# Shaping a minibinder for a Microbacterium DUF222 protein

The target is a DUF222 domain-containing protein from Microbacterium, possibly just one domain of it. Its binding site is mostly helical, with nonpolar side chains flanked by glutamates and arginines.

Target sequence: MNADDRRLPGVPETTPLPQSGAAPLRRRAALDVSIDDELLRGELRGAELSDALRLTLSALVEHELATAEPLTEKEFLENEPIGGPFPSTRKARRLETLISQSLARREDGRVRPTVAGVAAIMQISALPDSEHPPRELLRALRQSEIDGIRL

The binder has 80 residues and three helices.

Starting design: MRRPFRLPFSVARRAYRAAREDGDDGAARRLRRLYREYRRLYRRLDEGESRELLRELKSAQQSITILVIVVLEARRRRRR

Modelled complex:
């Protein structure tokens, strides 16, 4: 029933790791502040990502969702469908930008998105800059959620 | 009519497929339910935005984002 969105009965802890996955949904657990910080960072950076960076980050997320393996850096740079038909130096630059913003990280010769990186691509990426919501409204909504965490 | 909080549907759909492939029916069902809820809320923007509606959209978006992360982490754990 549509009332399954009442949160209490419709929020099962079905994940293998309910301790980490459930806390941000409740927005009350002070001990899970680091996940909330990552989500906030991702949303803020996601609103400012260029289309090229967003597509790059999306490709990393979708690849790992599809294959359960993060890309090697070599595969990313050389695989045209994943990194696009761009020179390897441009792809490398985009990857370094994502890493410098903590939206991706290197791990054992592979590149994977961070929590902030996933949050960033879940933002509105198809809107032109002139059609994005006012930054004051987004800031107010984020501040309201941060204040809620403090409670 | 450009709207805040638009969800990248290809990522959510792929996470749904991943949860199904991994046999996590609970995560798959919850992703589908939240996705439908987000779509209903998003359509209400045609009638005008409000602080409450934007907050509900944000909450649904964050819930979907967390489920995508949970599915991704579960897949990472299952590989050999």
């Amino acid at each position: 029933m549509n009332a399954d969105d009442r949160r209490l009965p419709g929020v099962p802890e079905t994940t293998p790791l309910p301790q980490s996955g459930a806390a941000p949904l409740r927005r009350r657990a002070a001990l899970d502040v680091s996940i909330d910080d990552e989500l906030l960072r991702g949303e803020l950076r996601g609103a400012e990502l260029s289309d090229a960076l967003r597509l790059t980050l999306s490709a990393l997320v979708e690849h790992e969702l599809a294959t359960a393996e993060p890309l090697t850096e070599k595969e990313f740079l050389e695989n045209e469908p994943i990194g696009g038909p761009f020179p390897s130096t441009r792809k490398a630059r985009r990857l370094e930008t994502l890493i410098s913003q903590s939206l991706a990280r290197r791990e054992d010769g592979r590149v994977r998105p961070t929590v902030a990186g996933v949050a960033a691509i879940m933002q509105i990426s198809a809107l032109p800059d002139s059609e994005h919501p006012p930054r004051e409204l987004l800031r107010a909504l984020r501040q309201s959620e941060i204040d809620g965490i403090r409670l | 009519m450009r709207r805040p909080f638009r969800l990248p549907f290809s990522v959510a759909r792929r996470a749904y497929r991943a949860a199904r492939e991994d046999g996590d029916d609970g995560a798959a069902r919850r992703l589908r339910r939240l996705y439908r809820e987000y779509r209903r809320l998003y359509r209400r923007l045609d009638e005008g935005e409000s602080r409450e509606l934007l907050r509900e959209l944000k909450s649904a978006q964050q819930s979907i984002t967390i489920l995508v992360i949970v599915v991704l982490e579960a897949r990472r754990r299952r590989r050999r």

Initially, binder helix 1 lies against target Glu62, Leu65 and Met122, while helix 3 runs from target Glu43 past Val118 to Glu69. Every structure and binding effect here comes from computation, and none has been measured. Each mutant is made from, and compared with, the best design so far. Nearly all sit somewhat differently on the target, so distant contacts can change too.

## Helix 3 and the binder's loops

Problem: What does Q61N/R78K do to helix 3?

Solution: It scores about level with the starting design, which stays. Gln61 only grazes the target, whereas the shorter Asn61 hydrogen-bonds to the backbone of target Met122. Elsewhere, binder Arg79 loses a backbone hydrogen bond, perhaps offsetting the gain. Position 78 makes no lasting contact either way.

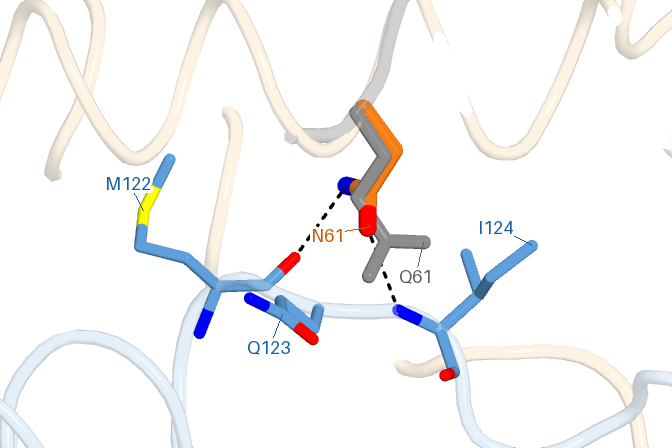
Q61N by target Met122, Gln123 and Ile124, with the old side chain overlaid in gray, the new one orange and the target's residues blue. In every panel, a dashed line is a polar contact in that particular model; the description keeps to bonds found in a majority of the models.

Problem: How does P4I/R30V, in the N-terminal loop and helix 2, fare?

Solution: Predicted binding is essentially unchanged, and the pair is set aside. Pro4 brushes target Ile124, Ile4 has no stable partner, and neither Arg30 nor Val30 engages the target. In this pose, both positions look peripheral.

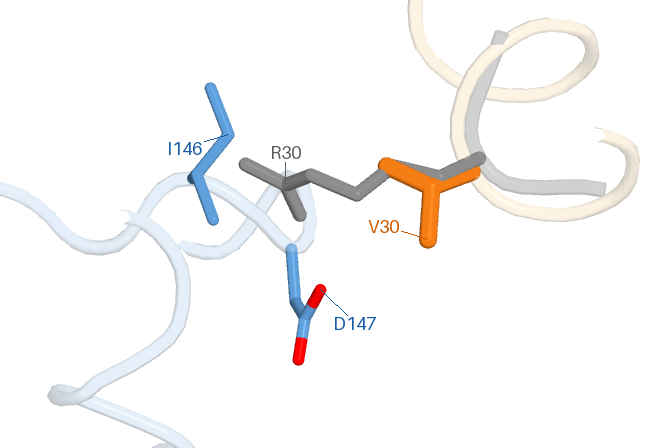
R30V with target Ile146 and Asp147.

Problem: What about F5M/L72H, in that loop and helix 3?

Solution: This mutant scores far below the starting design. Met5, like Phe5, skims target Ile124. His72 keeps Leu72's neighbours, target Glu64 and Leu65, but a polar ring probably suits that spot less well than leucine. Binder Val68 also leaves target Val118, and Arg76 and Arg79 lose backbone hydrogen bonds.

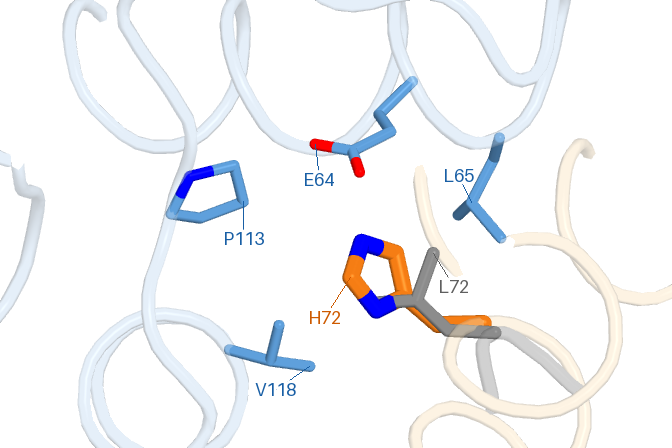
L72H among target Glu64, Leu65, Pro113 and Val118.

Problem: What follows from E49F/V68A, in the loop before helix 3 and the helix itself?

Solution: Predicted binding is far weaker, and no reliable complex emerges. Glu49 had no regular partner, while Val68 rested on target Val118. Alanine may be too small to fill that space, though the newly introduced Phe49 could also contribute.

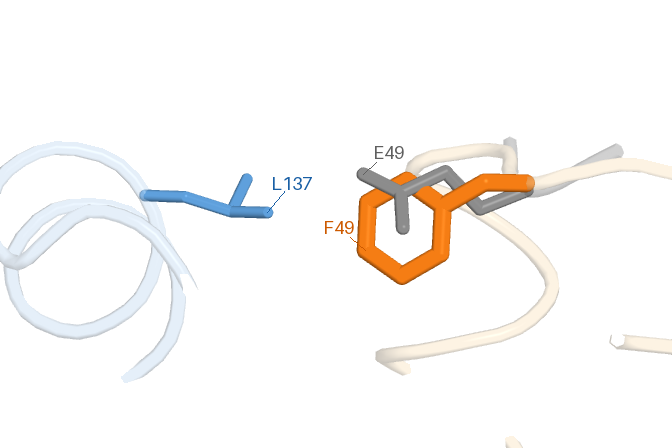
E49F near target Leu137, laid onto the earlier design's pose.

Problem: How does helix 3 respond to K58T/R75F?

Solution: The mutant scores below the starting design. Thr58 touches target Leu127 but gives up Lys58's salt bridge to target Glu43. Phe75 still meets target Ala68, yet cannot donate Arg75's hydrogen bond to the backbone of target Leu65. Either loss could matter.

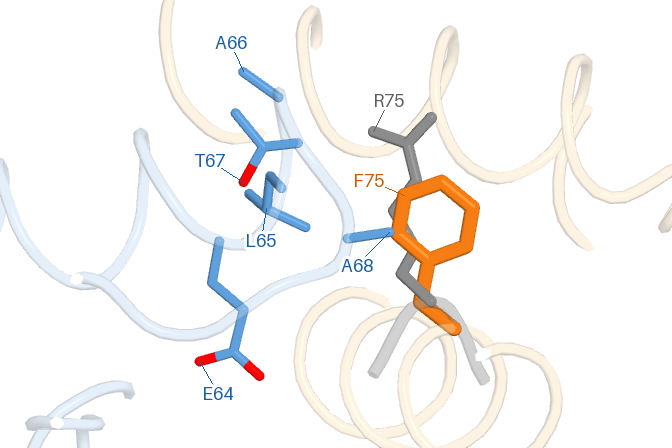
R75F beside target Glu64, Leu65 and Ala68.

Problem: What happens with R6Y/T65F, in the N-terminal loop and helix 3?

Solution: It is predicted to bind more weakly. Tyr6 loses Arg6's faint touch on target Ile124. Phe65 keeps Thr65's contacts with target Val118, Ala119 and Met122 and adds Leu39. However, binder Arg79 loses its bonds to target Ala68 and Glu69, so the bulky ring may be displacing the helix.

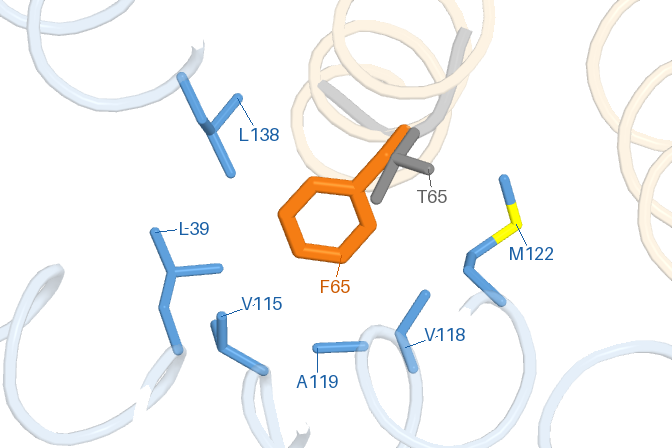
T65F among target Leu39, Val118, Ala119 and Met122.

## Helix 1 and the middle of helix 3

Problem: What does R14L/Q62T, in helices 1 and 3, change?

Solution: It scores above the starting design and becomes the best design so far. Leu14 gives up Arg14's salt bridge to target Glu62 and its contact with Ala66, but still lies against Glu62 and Leu65. Gln62 only grazed target Glu43, while Thr62 settles against target Arg142. Better nonpolar packing may outweigh the lost charge pair, though the credit cannot be divided between the replacements.

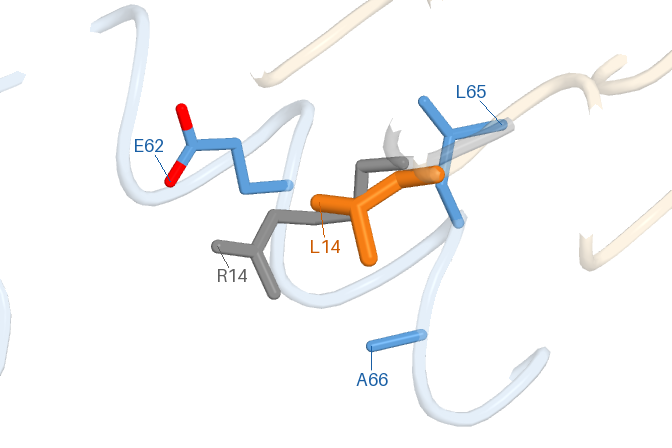
R14L against target Glu62, Leu65 and Ala66.

Problem: Building on that, how does L14K/S59V, in the same helices, compare?

Solution: It falls far below the best design so far, with no dependable pose. Ser59 had no steady partner, while Leu14 covered target Glu62 and Leu65. Lysine may cover them poorly, but positive charge alone is an unconvincing explanation, since arginine gave a pose here. Val59 may share the blame.

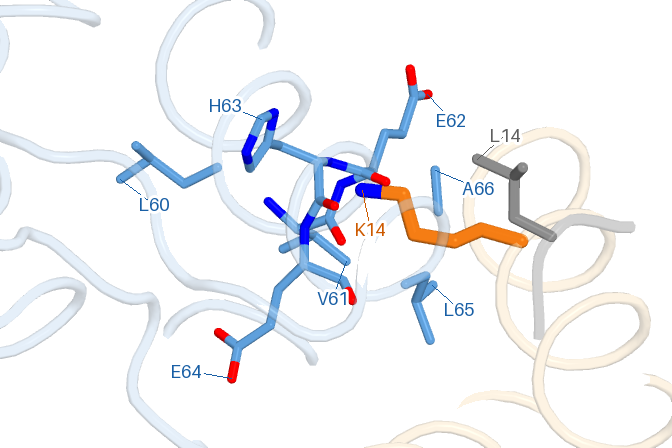
L14K near target Glu62 and Leu65, laid onto the earlier design's pose.

Problem: And L14Q/Q61K, again in helices 1 and 3?

Solution: Predicted binding weakens. Gln14 keeps target Leu65 but loses Glu62. Gln61 had by now bonded to the backbone of target Met122; Lys61 retains that bond and adds one to Gln123, while binder Lys58 loses its salt bridge. The result fits a preference for leucine at 14 without isolating it.

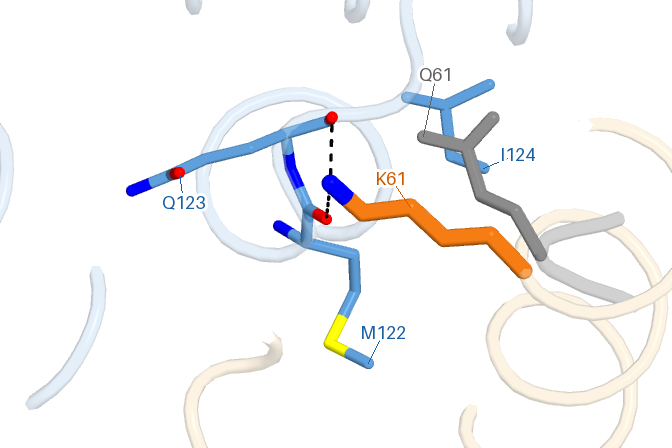
Q61K beside target Met122, Gln123 and Ile124.

## The length of helix 3

Problem: What is the effect of E52N/R75N, at opposite ends of helix 3?

Solution: The mutant scores below the best design so far. Position 52 stays out of contact. Asn75 touches target Ala68 but seems too short for Arg75's hydrogen bond to the backbone of target Leu65. Binder Arg76 also lets go of target Glu64 and Pro113, and a new salt bridge from binder Glu73 to target Arg112 apparently cannot compensate.

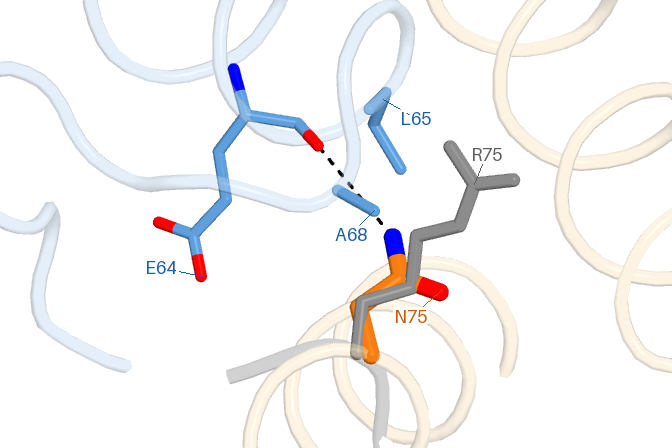
R75N with target Glu64, Leu65 and Ala68.

Problem: How does R33W/E56W, in helices 2 and 3, perform?

Solution: It scores about the same and is not kept. Neither position holds a target contact before or after, so the large rings add no packing. Binder Arg76 loses its salt bridge to target Glu64, while binder Asp24 gains one to target Arg28, possibly an even trade.

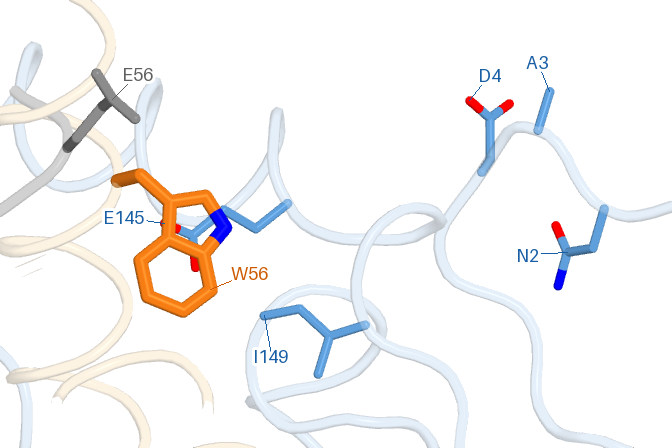
E56W with target Asp4, Glu145 and Ile149.

Problem: What does E52N/I69Q do within helix 3?

Solution: This mutant is predicted to bind far more weakly. Position 52 again has no partner. Ile69 packs against target Val115 and Val118, whereas Gln69 keeps only Val115. A polar amide on this greasy patch is the likelier cause, although Asn52 is never tested alone.

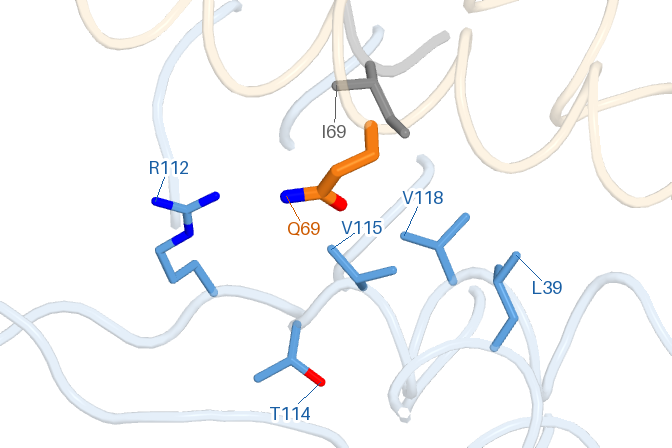
I69Q among target Leu39, Val115 and Val118.

Problem: Where does K58R/L67E, also in helix 3, land?

Solution: It roughly ties with the best design so far, which stays. Arg58 preserves the salt bridge to target Glu43 and leans on Leu127 instead of Pro133, suggesting that either long, positive side chain will serve. Glu67 drops Leu67's contact with target Ile149 at no evident net cost.

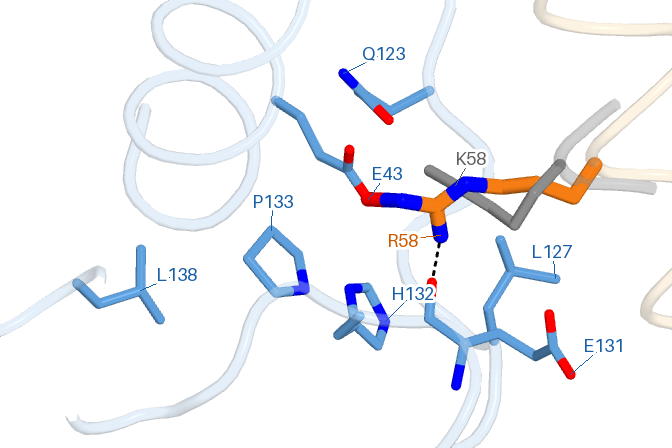
K58R with target Glu43, Leu127 and Pro133.

Problem: How about K58I/V68M on the same helix?

Solution: The score drops far below that of the best design so far. Ile58 cannot pair with target Glu43 and only skims nearby leucines. Met68 meets target Met122 instead of Val68's partner, Val118. Together with the alanine mutant, this suggests that 68 needs valine's compact shape, though the lost salt bridge may also count.

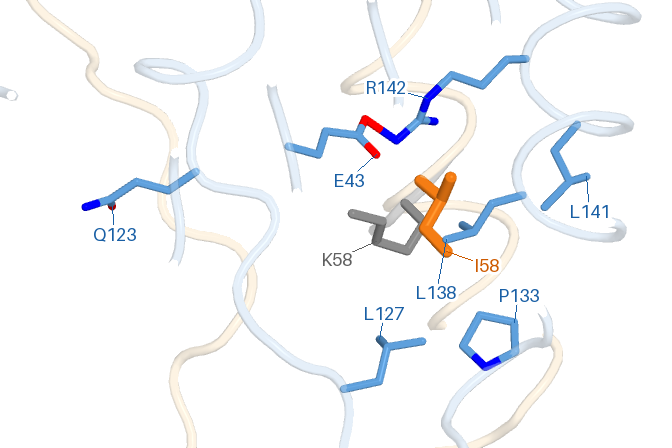
K58I with target Glu43, Leu127, Leu138 and Leu141.

## Helix 2 and the edges of the site

Problem: What comes of F5W/R30L, in the N-terminal loop and helix 2?

Solution: Predicted binding holds steady, and neither replacement is adopted. Trp5 reaches target Leu127, where Phe5 had no firm contact. Leu30 loses Arg30's light touch on target Gly148 and Ile149, and binder Gln61 loses its packing. These small changes may cancel.

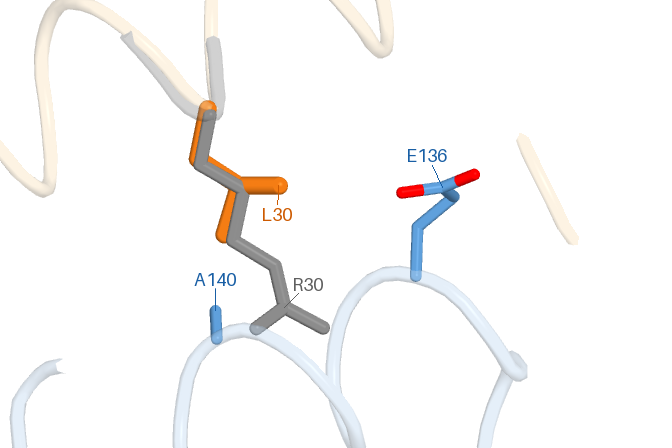
R30L with target Glu136 and Ala140.

Problem: How does Q61S/R77A in helix 3 compare?

Solution: It is predicted to bind more tightly and becomes the best design so far. Ser61 gives up Gln61's contacts with target Met122 and Gln123 and merely brushes Ile124. Position 77 makes no contact either way. Elsewhere, binder Phe5, Thr62 and Leu67 gain packing on target Ile124, Leu141 and Glu145, respectively. A smaller residue at 61 may let the binder settle, or helix-friendly Ala77 may help.

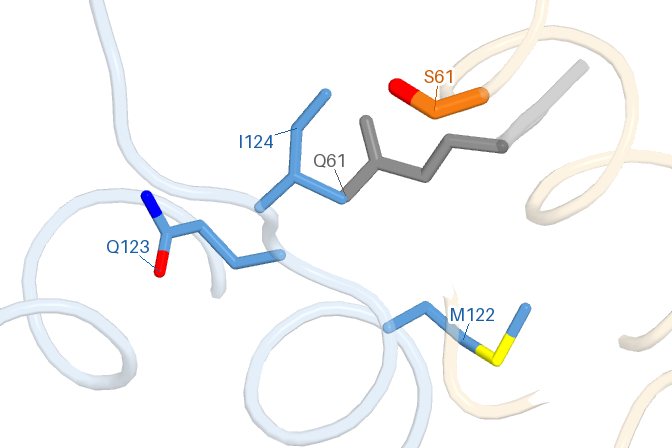
Q61S beside target Met122, Gln123 and Ile124.

Problem: On this new background, what does R30L/R32M do in helix 2?

Solution: It scores below the best design so far. Arg30 now forms a salt bridge with target Glu145 and touches Gly148, and Leu30 does neither. Position 32 remains unengaged, while binder Thr62, Ser63 and Ile66 lose contacts. R30L appeared harmless earlier, plausibly because there was no salt bridge to break.

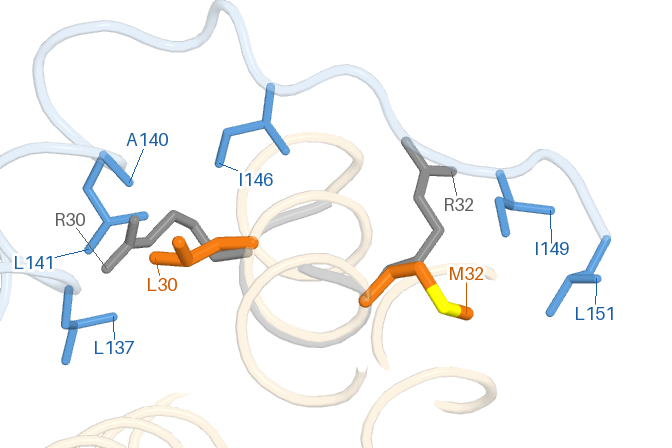
R30L/R32M with target Leu141, Ile146, Ile149 and Leu151.

Problem: What is the outcome of G48R/I66L, just before and within helix 3?

Solution: Binding is predicted to be weaker. Position 48 has no partner either way. Ile66 nestles among target Leu39, Leu141, Arg142 and Glu145, but Leu66 keeps only Leu141 and Arg142. Binder Arg30 and Ser63 also lose their bonds to target Glu145. Isoleucine's branching may fit better, although removing a loop glycine could matter too.

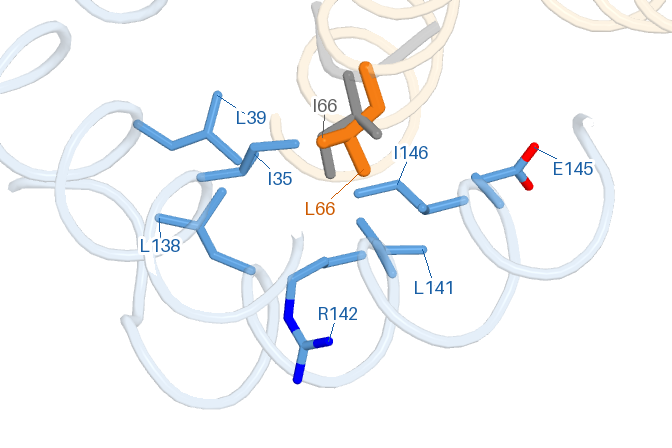
I66L among target Leu39, Leu141, Arg142 and Glu145.

Problem: How does R2S/G26S, in the N-terminal loop and helix 2, turn out?

Solution: It scores below the best design so far. Ser2 removes a like-charge encounter with target Arg54, and Ser26 hydrogen-bonds to the backbone of target Gly148, where Gly26 only grazed nearby residues. These local changes do not explain the decline. Binder Arg76 detaching from target Glu64 and Pro113 may contribute.

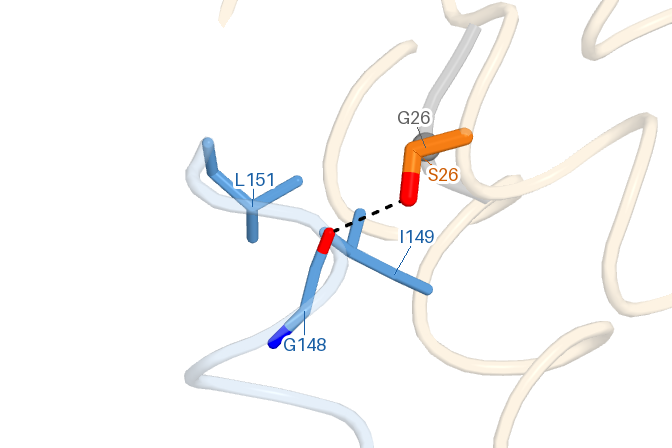
G26S beside target Gly148, Ile149 and Leu151.

## The whole interface

The best design overall carries R14L/Q61S/Q62T/R77A. It scores above the starting design, and its interface is predicted with confidence.

Final design: MRRPFRLPFSVARLAYRAAREDGDDGAARRLRRLYREYRRLYRRLDEGESRELLRELKSASTSITILVIVVLEARRARRR

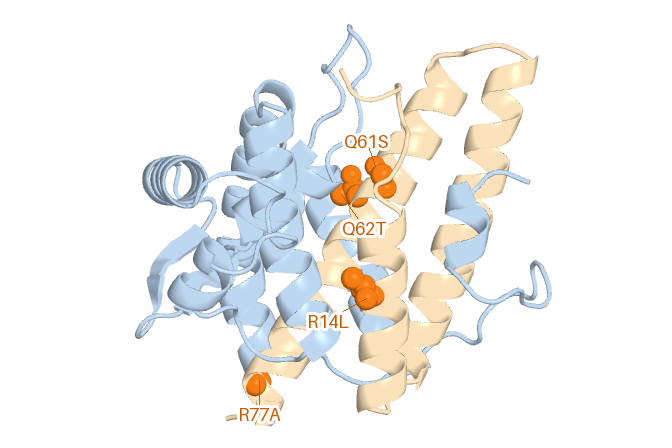
The final complex, with the target pale blue, the binder pale orange and side chains that differ from the start as orange spheres.

Because replacements came in pairs, preferences at single positions remain inferences. The predictions favor a closely fitted, largely nonpolar face on binder helix 3: compact Thr65 against target Ala119 and Met122, Ile66 between target Leu39 and Leu141, Val68 and Ile69 on target Val118, and Leu72 on target Leu65. They also favor leucine at binder position 14 together with threonine at 62, and serine at 61 together with alanine at 77.

Around that core, the models prefer long, positive binder side chains: lysine or arginine at 58 for target Glu43, Arg75 and Arg76 for the backbones of target Leu65 and Pro113, and Arg30 once it can reach target Glu145.

The predictions argue against polar residues at 69 or 72, a bulky ring at 65, reshaping 66 or 68, and removing the charge at 58 or 75. A new local contact is no guarantee of tighter predicted binding, especially when contacts elsewhere slip.